The target is a bacterial protein known as a conserved domain protein, and the sequence used here may be just one domain of it. Its binding site is a largely acidic surface of helices and adjoining loops. The binder was a helical miniprotein of 94 residues.

Target sequence: MLLKDNQELQLIKNSIIEGMLDYIVNDDNPAYTKADVEEFDRILEEHLLALSKTENKNSAMKCVKMTVIKLNQLNQKAGEELIETDQREGICEYIIKAGVLLGFNNENEDITEEWREW

Starting binder: SAESAAKRILHQLEFARERALDDPDLLKEIEELIELTKKALASEKKRKEYLEQAVKAADELIKVVEAMKKKRILFDRKNAVNLKKALEKAAALA

The predicted pose of the binder on its target:
Amino acid sequence: MLLKDNQELQLIKNSIIEGMLDYIVNDDNPAYTKADVEEFDRILEEHLLALSKTENKNSAMKCVKMTVIKLNQLNQKAGEELIETDQREGICEYIIKAGVLLGFNNENEDITEEWREW
Amino acid sequence: SAESAAKRILHQLEFARERALDDPDLLKEIEELIELTKKALASEKKRKEYLEQAVKAADELIKVVEAMKKKRILFDRKNAVNLKKALEKAAALA
């Protein structure tokens, strides 16, 4: 089974996106746009594709690093308001679970911490 | 606006509170921040004062998180520092 087809990973990502879109619709002056959310979606989907091509933990962690750095950059563009407490939990759950499904890490390892600015 | 920023901070604190129910020390610090943020929302006249108190209270949250030996993804030091920064921005706007 391809990671991109994993229902649990897609539910996590879509739940984050729904929250972001709900914020945009209901806030009078939102800090970020639908285009930012679309870029967020692309970053997470590309992570699954890249991670699926890795064969060992070292290369998997390079994928994690790259994804976290891209999220750092997107968050900085949004004035550090795209990734708040609830988004952080969901994103970390997504990245950690993808690695667990491929056998690179366990659920108790925060493999994002070293590179996360959020 | 300071009010808009404080409302967003309150939402994020309430989210964090639901994840802290099993840790009394962490819960206590989060609930103190919630109380101060609610007071800031309730009083435009004292908003800056309450938000500045919340900034100081966030230092205790950071200490509690540091004592946890990095057991939690949501409540790491970076998370607590970012909450403090958000409170500082809101206080500056008030």

Nothing here was measured, and every structure and outcome is a computed prediction. Each round made one mutation in the template, meaning the best design up to that point.

## Round 1: R19->P

Computed against the starting template, R19->P was negative for binding. In the binder's first helix, R19 had packed against target E89 and formed a salt bridge with it. The proline variant could not be placed reliably on the target. Proline removes the charge and also disrupts helical hydrogen bonding, so either could have been responsible.

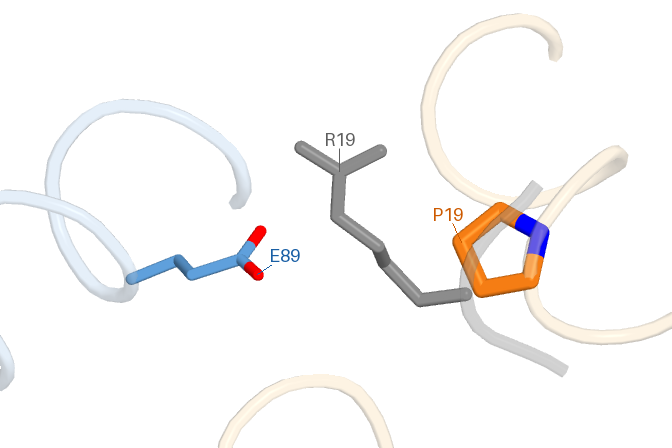
R19->P beside target E89, with the old side chain in gray, the new one in orange and the target's residues in blue. Each close-up shows one of several predicted models, with close polar atoms joined by dashes; a bond that most other predictions lack is treated as absent in the text.

## Round 2: D76->A

The D76->A variant was predicted to bind less strongly. D76, in a binder loop, had made a salt bridge with target R116 while lying close to the like charge of target D110. With alanine, the binding mode became uncertain. Presumably the attraction was worth more than the repulsion cost.

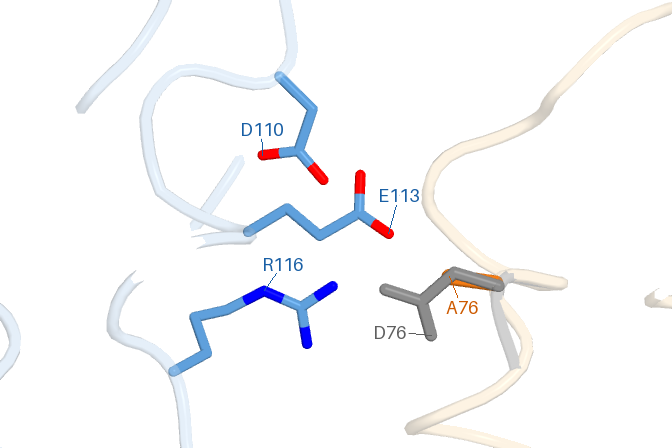
D76->A with target D110, E113 and R116.

## Round 3: F15->L

Relative to the template, F15->L weakened the modelled interaction. From the first helix, the phenylalanine ring had lain against target T85, D86 and E89. Leucine gave no dependable pose. It is hydrophobic too, but smaller and branched, and probably could not cover that surface as a flat ring did.

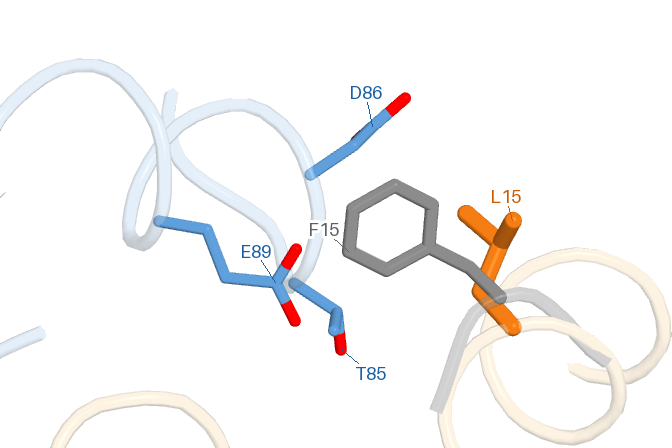
F15->L with target T85, D86 and E89.

## Round 4: Q12->Y

Applied to the template, Q12->Y disfavored binding in the prediction. Q12, also in the first helix, had packed on target E84 and T85 and hydrogen-bonded to the backbone of T85 and D86, as well as to the D86 side chain. The tyrosine variant had no well-defined placement. A bulky ring is unlikely to reproduce the bonding geometry of a slim amide.

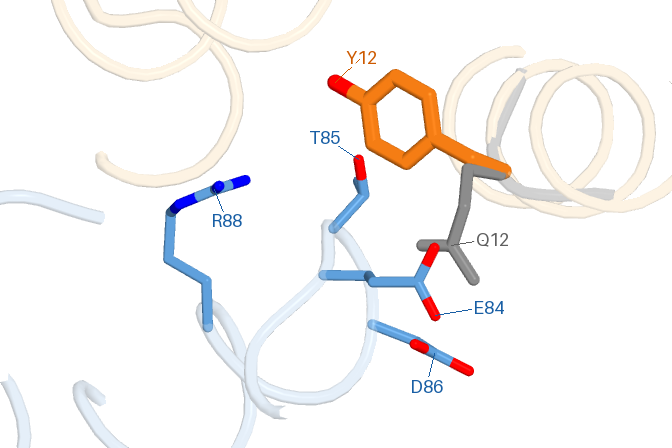
Q12->Y laid onto the earlier design's pose, with target E84, T85, D86 and R88.

## Round 5: L83->M

With L83->M, the binder's predicted engagement with the target was roughly preserved. L83, in the fourth helix, had only grazed target T85. Methionine is similar in size and character, which may explain the tie, although its pose was too uncertain to interpret. The template kept leucine.

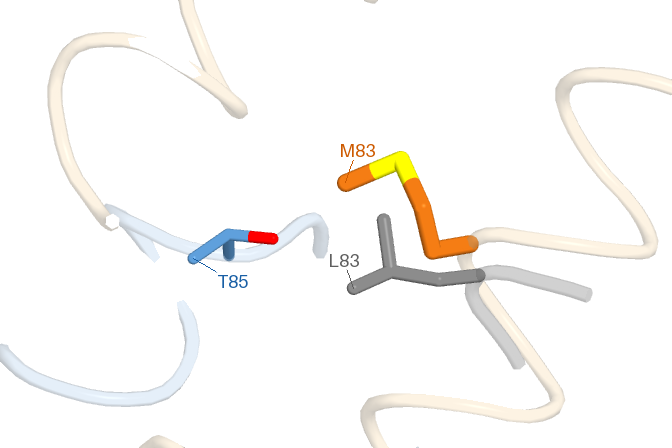
L83->M beside target T85.

## Round 6: N82->I

In the model, N82->I seemed unfavorable to binding. N82, in the fourth helix, had made only glancing contact with target R88, E117 and W118, and the isoleucine variant lacked a trustworthy pose. Such light contacts do not explain the loss, though a branched hydrophobe may sit poorly near charged groups.

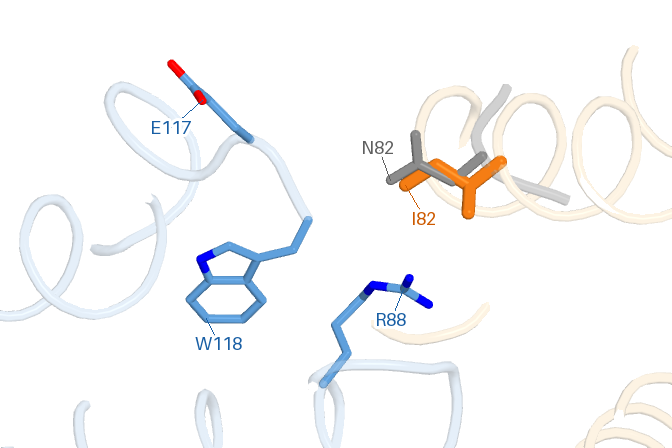
N82->I with target R88, E117 and W118.

## Round 7: K89->H

The computed effect of K89->H on binding was negative. Binder K89, farther along the fourth helix, had just brushed target G79 and E80. With histidine, the complex was poorly defined. Shorter and mostly uncharged, histidine may have given up a longer-range attraction to this acidic loop.

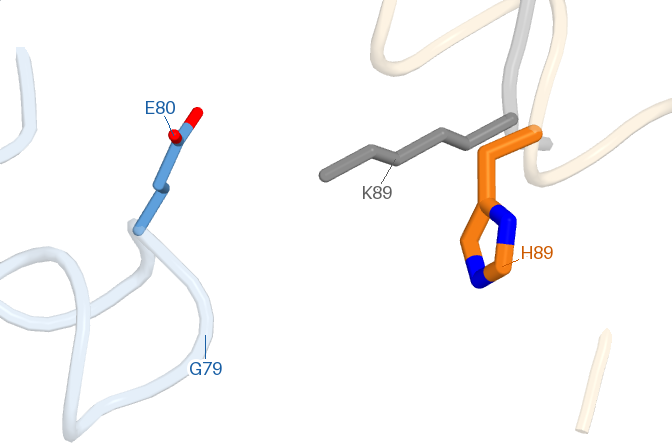
K89->H with target G79 and E80.

## Round 8: K78->E

The K78->E variant was expected to bind more weakly. Near the start of the fourth helix, K78 had hydrogen-bonded to the backbone of target E113 and R116 and packed along R116, E117 and W118. Glutamate yielded no convincing pose. It cannot donate hydrogen bonds to backbone carbonyls, and it would bring negative charge toward the target's own glutamates.

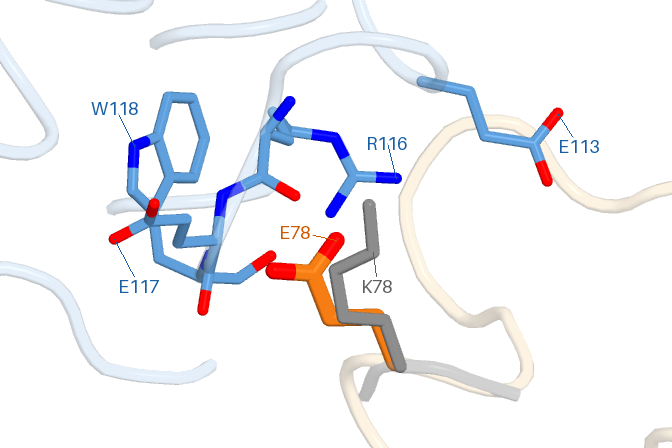
K78->E laid onto the earlier design's pose, with target E113, R116, E117 and W118.

## Round 9: A54->G

A54->G left the predicted interaction neither stronger nor weaker. This position in the third helix had no persistent target contact with either residue. Elsewhere, binder K85 gained a salt bridge to target E80, while binder I73 lost its packing on target I96 and binder D76 no longer lay close to target D110. These shifts brought no clear advantage, and alanine stayed.

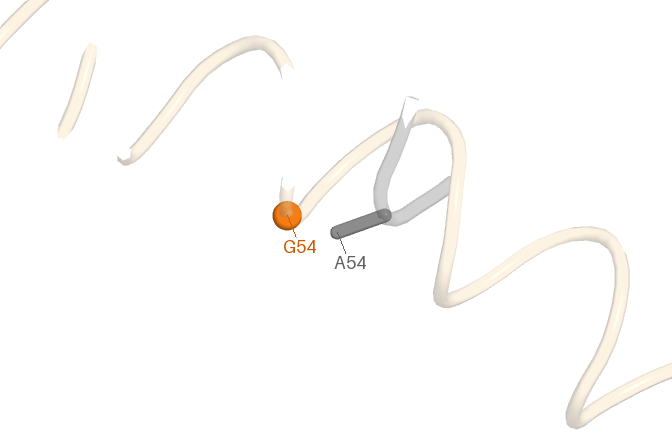
A54->G, with no target residue close enough to be drawn.

## Round 10: K78->M

In the template, K78->M was predicted to disfavor binding. Methionine resembles lysine's aliphatic stem but lacks the amine that had reached the backbone of target E113 and R116, and the variant could not be positioned with confidence. Taken with the glutamate result, this suggested that the positively charged donor mattered and that a long side chain was not enough.

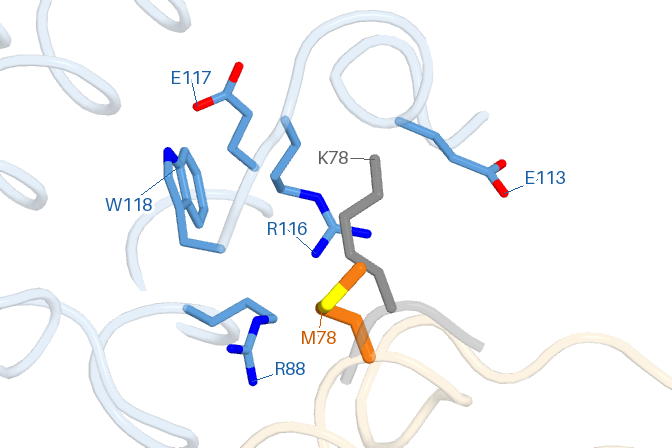
K78->M with target R88, E113, R116, E117 and W118.

## Round 11: A5->K

Once the binder took on A5->K, its modelled engagement was enhanced. A5, early in the first helix, had made no lasting contact, whereas lysine reached target E81 and formed a salt bridge. Binder S1 also gained hydrogen bonds to target D28, and binder K85 paired with target E80, while binder R8 lost its hydrogen bond to target Y23.

The K85 pairing had also appeared in round 9 without benefit, so the new bridge, perhaps helped by the anchored N terminus, was the likelier cause. This variant became the template.

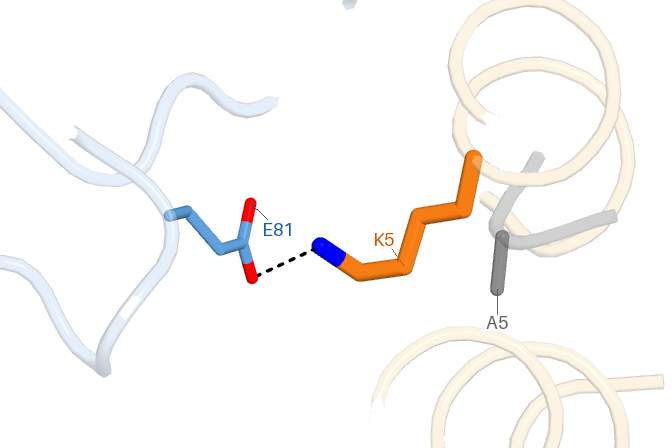
A5->K beside target E81.

## Round 12: F75->M

Placed in the new template, F75->M appeared inconsequential for predicted binding. Neither phenylalanine nor methionine at this binder loop position touched the target consistently, which fitted the tie. The mutation was not carried forward.

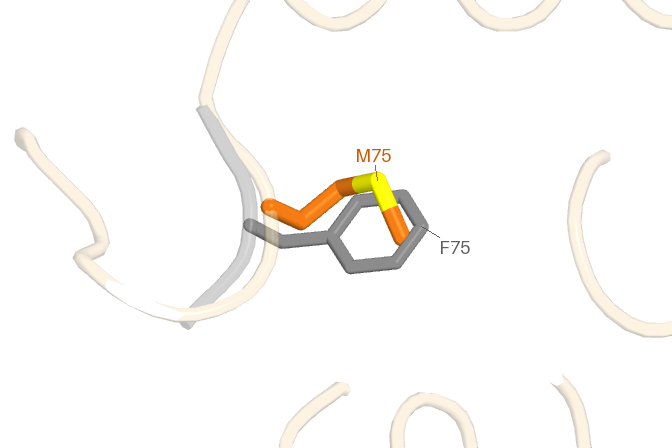
F75->M, with no target residue close enough to be drawn.

## Round 13: L83->F

Computed against the template, L83->F was strongly positive for binding. Yet phenylalanine only skimmed target T85, as leucine had, so direct contact did not explain the gain. The changes lay elsewhere: binder I73 now packed on target R88, and binder K78 stopped packing on target R116.

One possibility is that the ring filled space within the binder and repositioned the loop before the fourth helix, something the slimmer leucine and methionine could not do. The template now carried A5->K/L83->F.

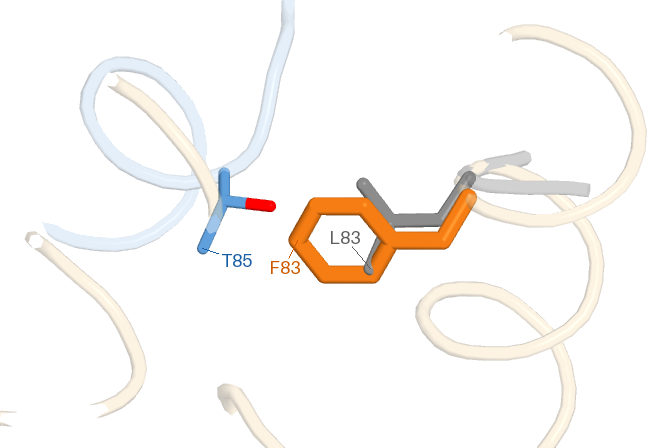
L83->F beside target T85.

## Round 14: I73->V

The I73->V variant was predicted to bind less strongly. In the binder's loop, I73 had packed on target R88, C92 and D110, with its backbone hydrogen-bonded to R88. Valine kept those packing partners but lost the hydrogen bond, and binder K78 settled back against target R116. Isoleucine's extra carbon may have helped seat the loop where its backbone could meet the arginine.

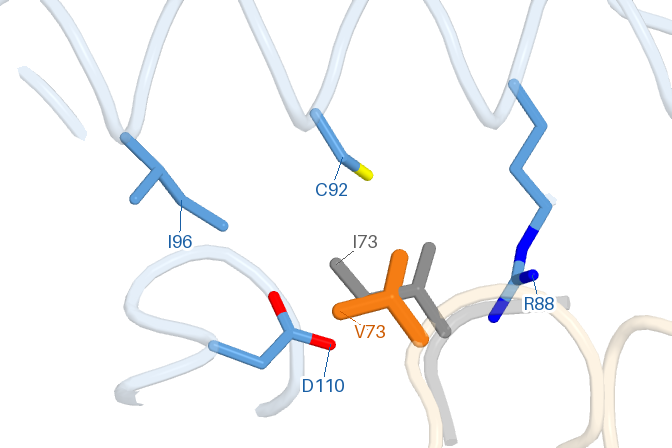
I73->V with target R88, C92, I96 and D110.

## Round 15: K63->P

Relative to the template, K63->P made the computed interaction weaker. Neither residue had a sustained target contact from this spot in the third helix, so the contacts offered no explanation. Proline probably distorted a helix that supported the binding face.

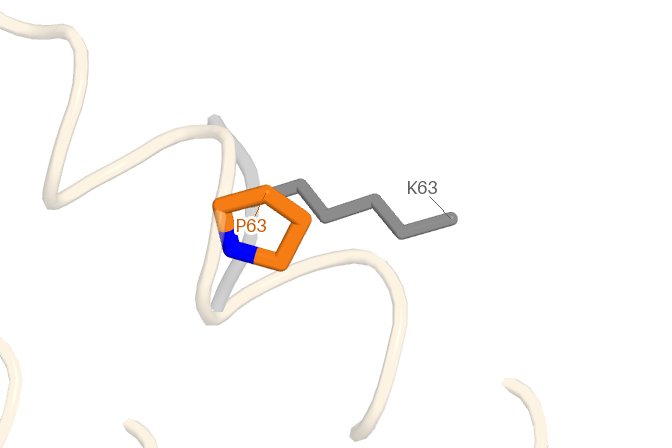
K63->P, with no target residue close enough to be drawn.

## Round 16: F75->M

Applied to the template that now included F83, F75->M disfavored modelled binding. F75 still had no regular target contact, and methionine made only a faint one with target R88, which hardly accounted for the loss. The same mutation had been neutral in round 12, so the ring at position 75 may have become more important to the loop's shape once F83 was present.

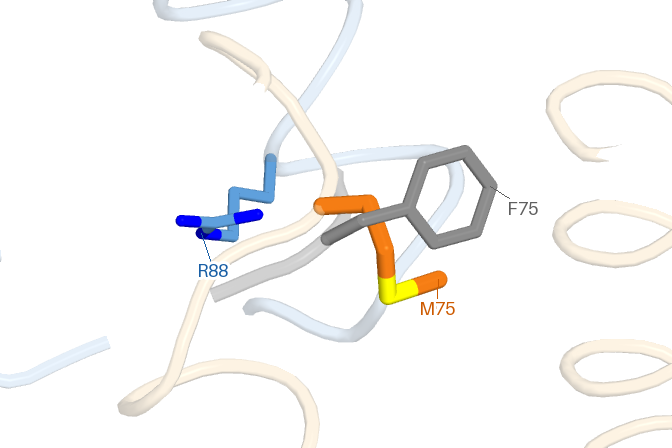
F75->M beside target R88.

## Round 17: R19->Q

With R19->Q, predicted engagement was severely impaired. Arginine's salt bridge with target E89 gave way to a marginal glutamine contact. Binder S1 also lost its backbone hydrogen bond to target D28, binder I73 stopped packing on target R88, and binder K78 again lay against target R116. Glutamine suits a helix well, so this result and the earlier proline together pointed to the charge pair as an anchor for the wider interface.

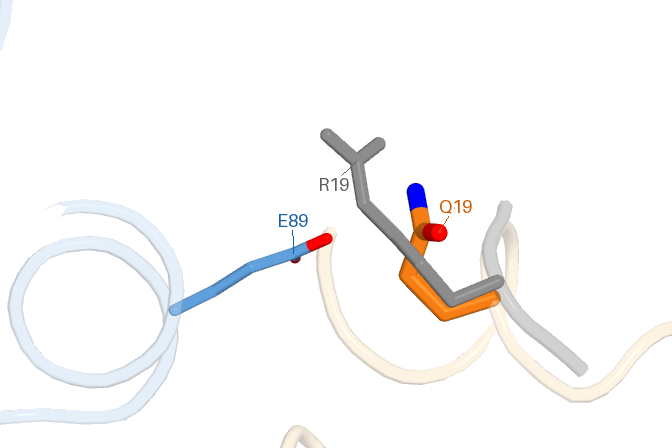
R19->Q beside target E89.

## What the target wants

The best design was A5->K/L83->F, from round 13. It was predicted to bind far better than the start, with a confidently modelled interface.

Final binder: SAESKAKRILHQLEFARERALDDPDLLKEIEELIELTKKALASEKKRKEYLEQAVKAADELIKVVEAMKKKRILFDRKNAVNFKKALEKAAALA

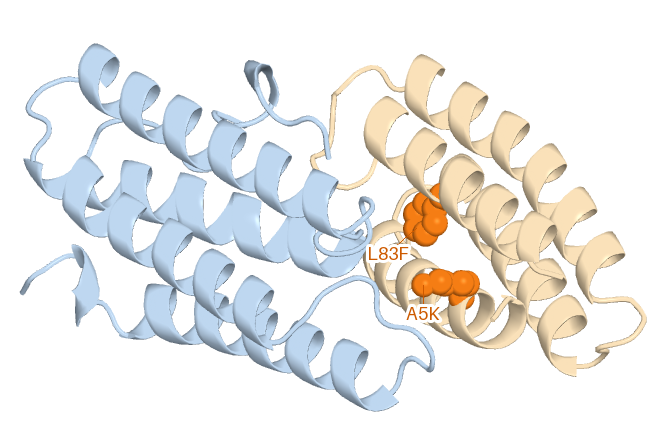
The whole final complex, with the target in pale blue, the binder in pale orange and the side chains that differ from the start as orange spheres.

The predictions favor a first helix that presents long, basic side chains to the target's acids: K5 to E81, R8 to E84 and D86, and R19 to E89. Between these, the binder's Q12 amide bonds to the target backbone at T85 and D86, and its F15 ring covers T85, D86 and E89. Binder S1, S4 and H11 add hydrogen bonds to target D28, D27 and D86, respectively, though none of those positions was varied.

In the binder's loop, the models favor isoleucine at 73 against target R88, C92 and D110, with L74 resting on target T85 and E89. They also favor an acid at 76, which paired with target R88 in the final design. In the fourth helix, lysine is preferred at 78, for the backbone of target R116, and at 89, for the backbone of target G79 and the charge of E81. Phenylalanine is favored at binder position 83, and alongside it at 75, probably because the rings shape the binder itself.

The predictions argue against removing the charge at binder positions 19, 76, 78 or 89, shrinking F15 or I73, replacing Q12 with a bulky ring or N82 with a branched hydrophobe, and putting proline into a helix, even away from the target.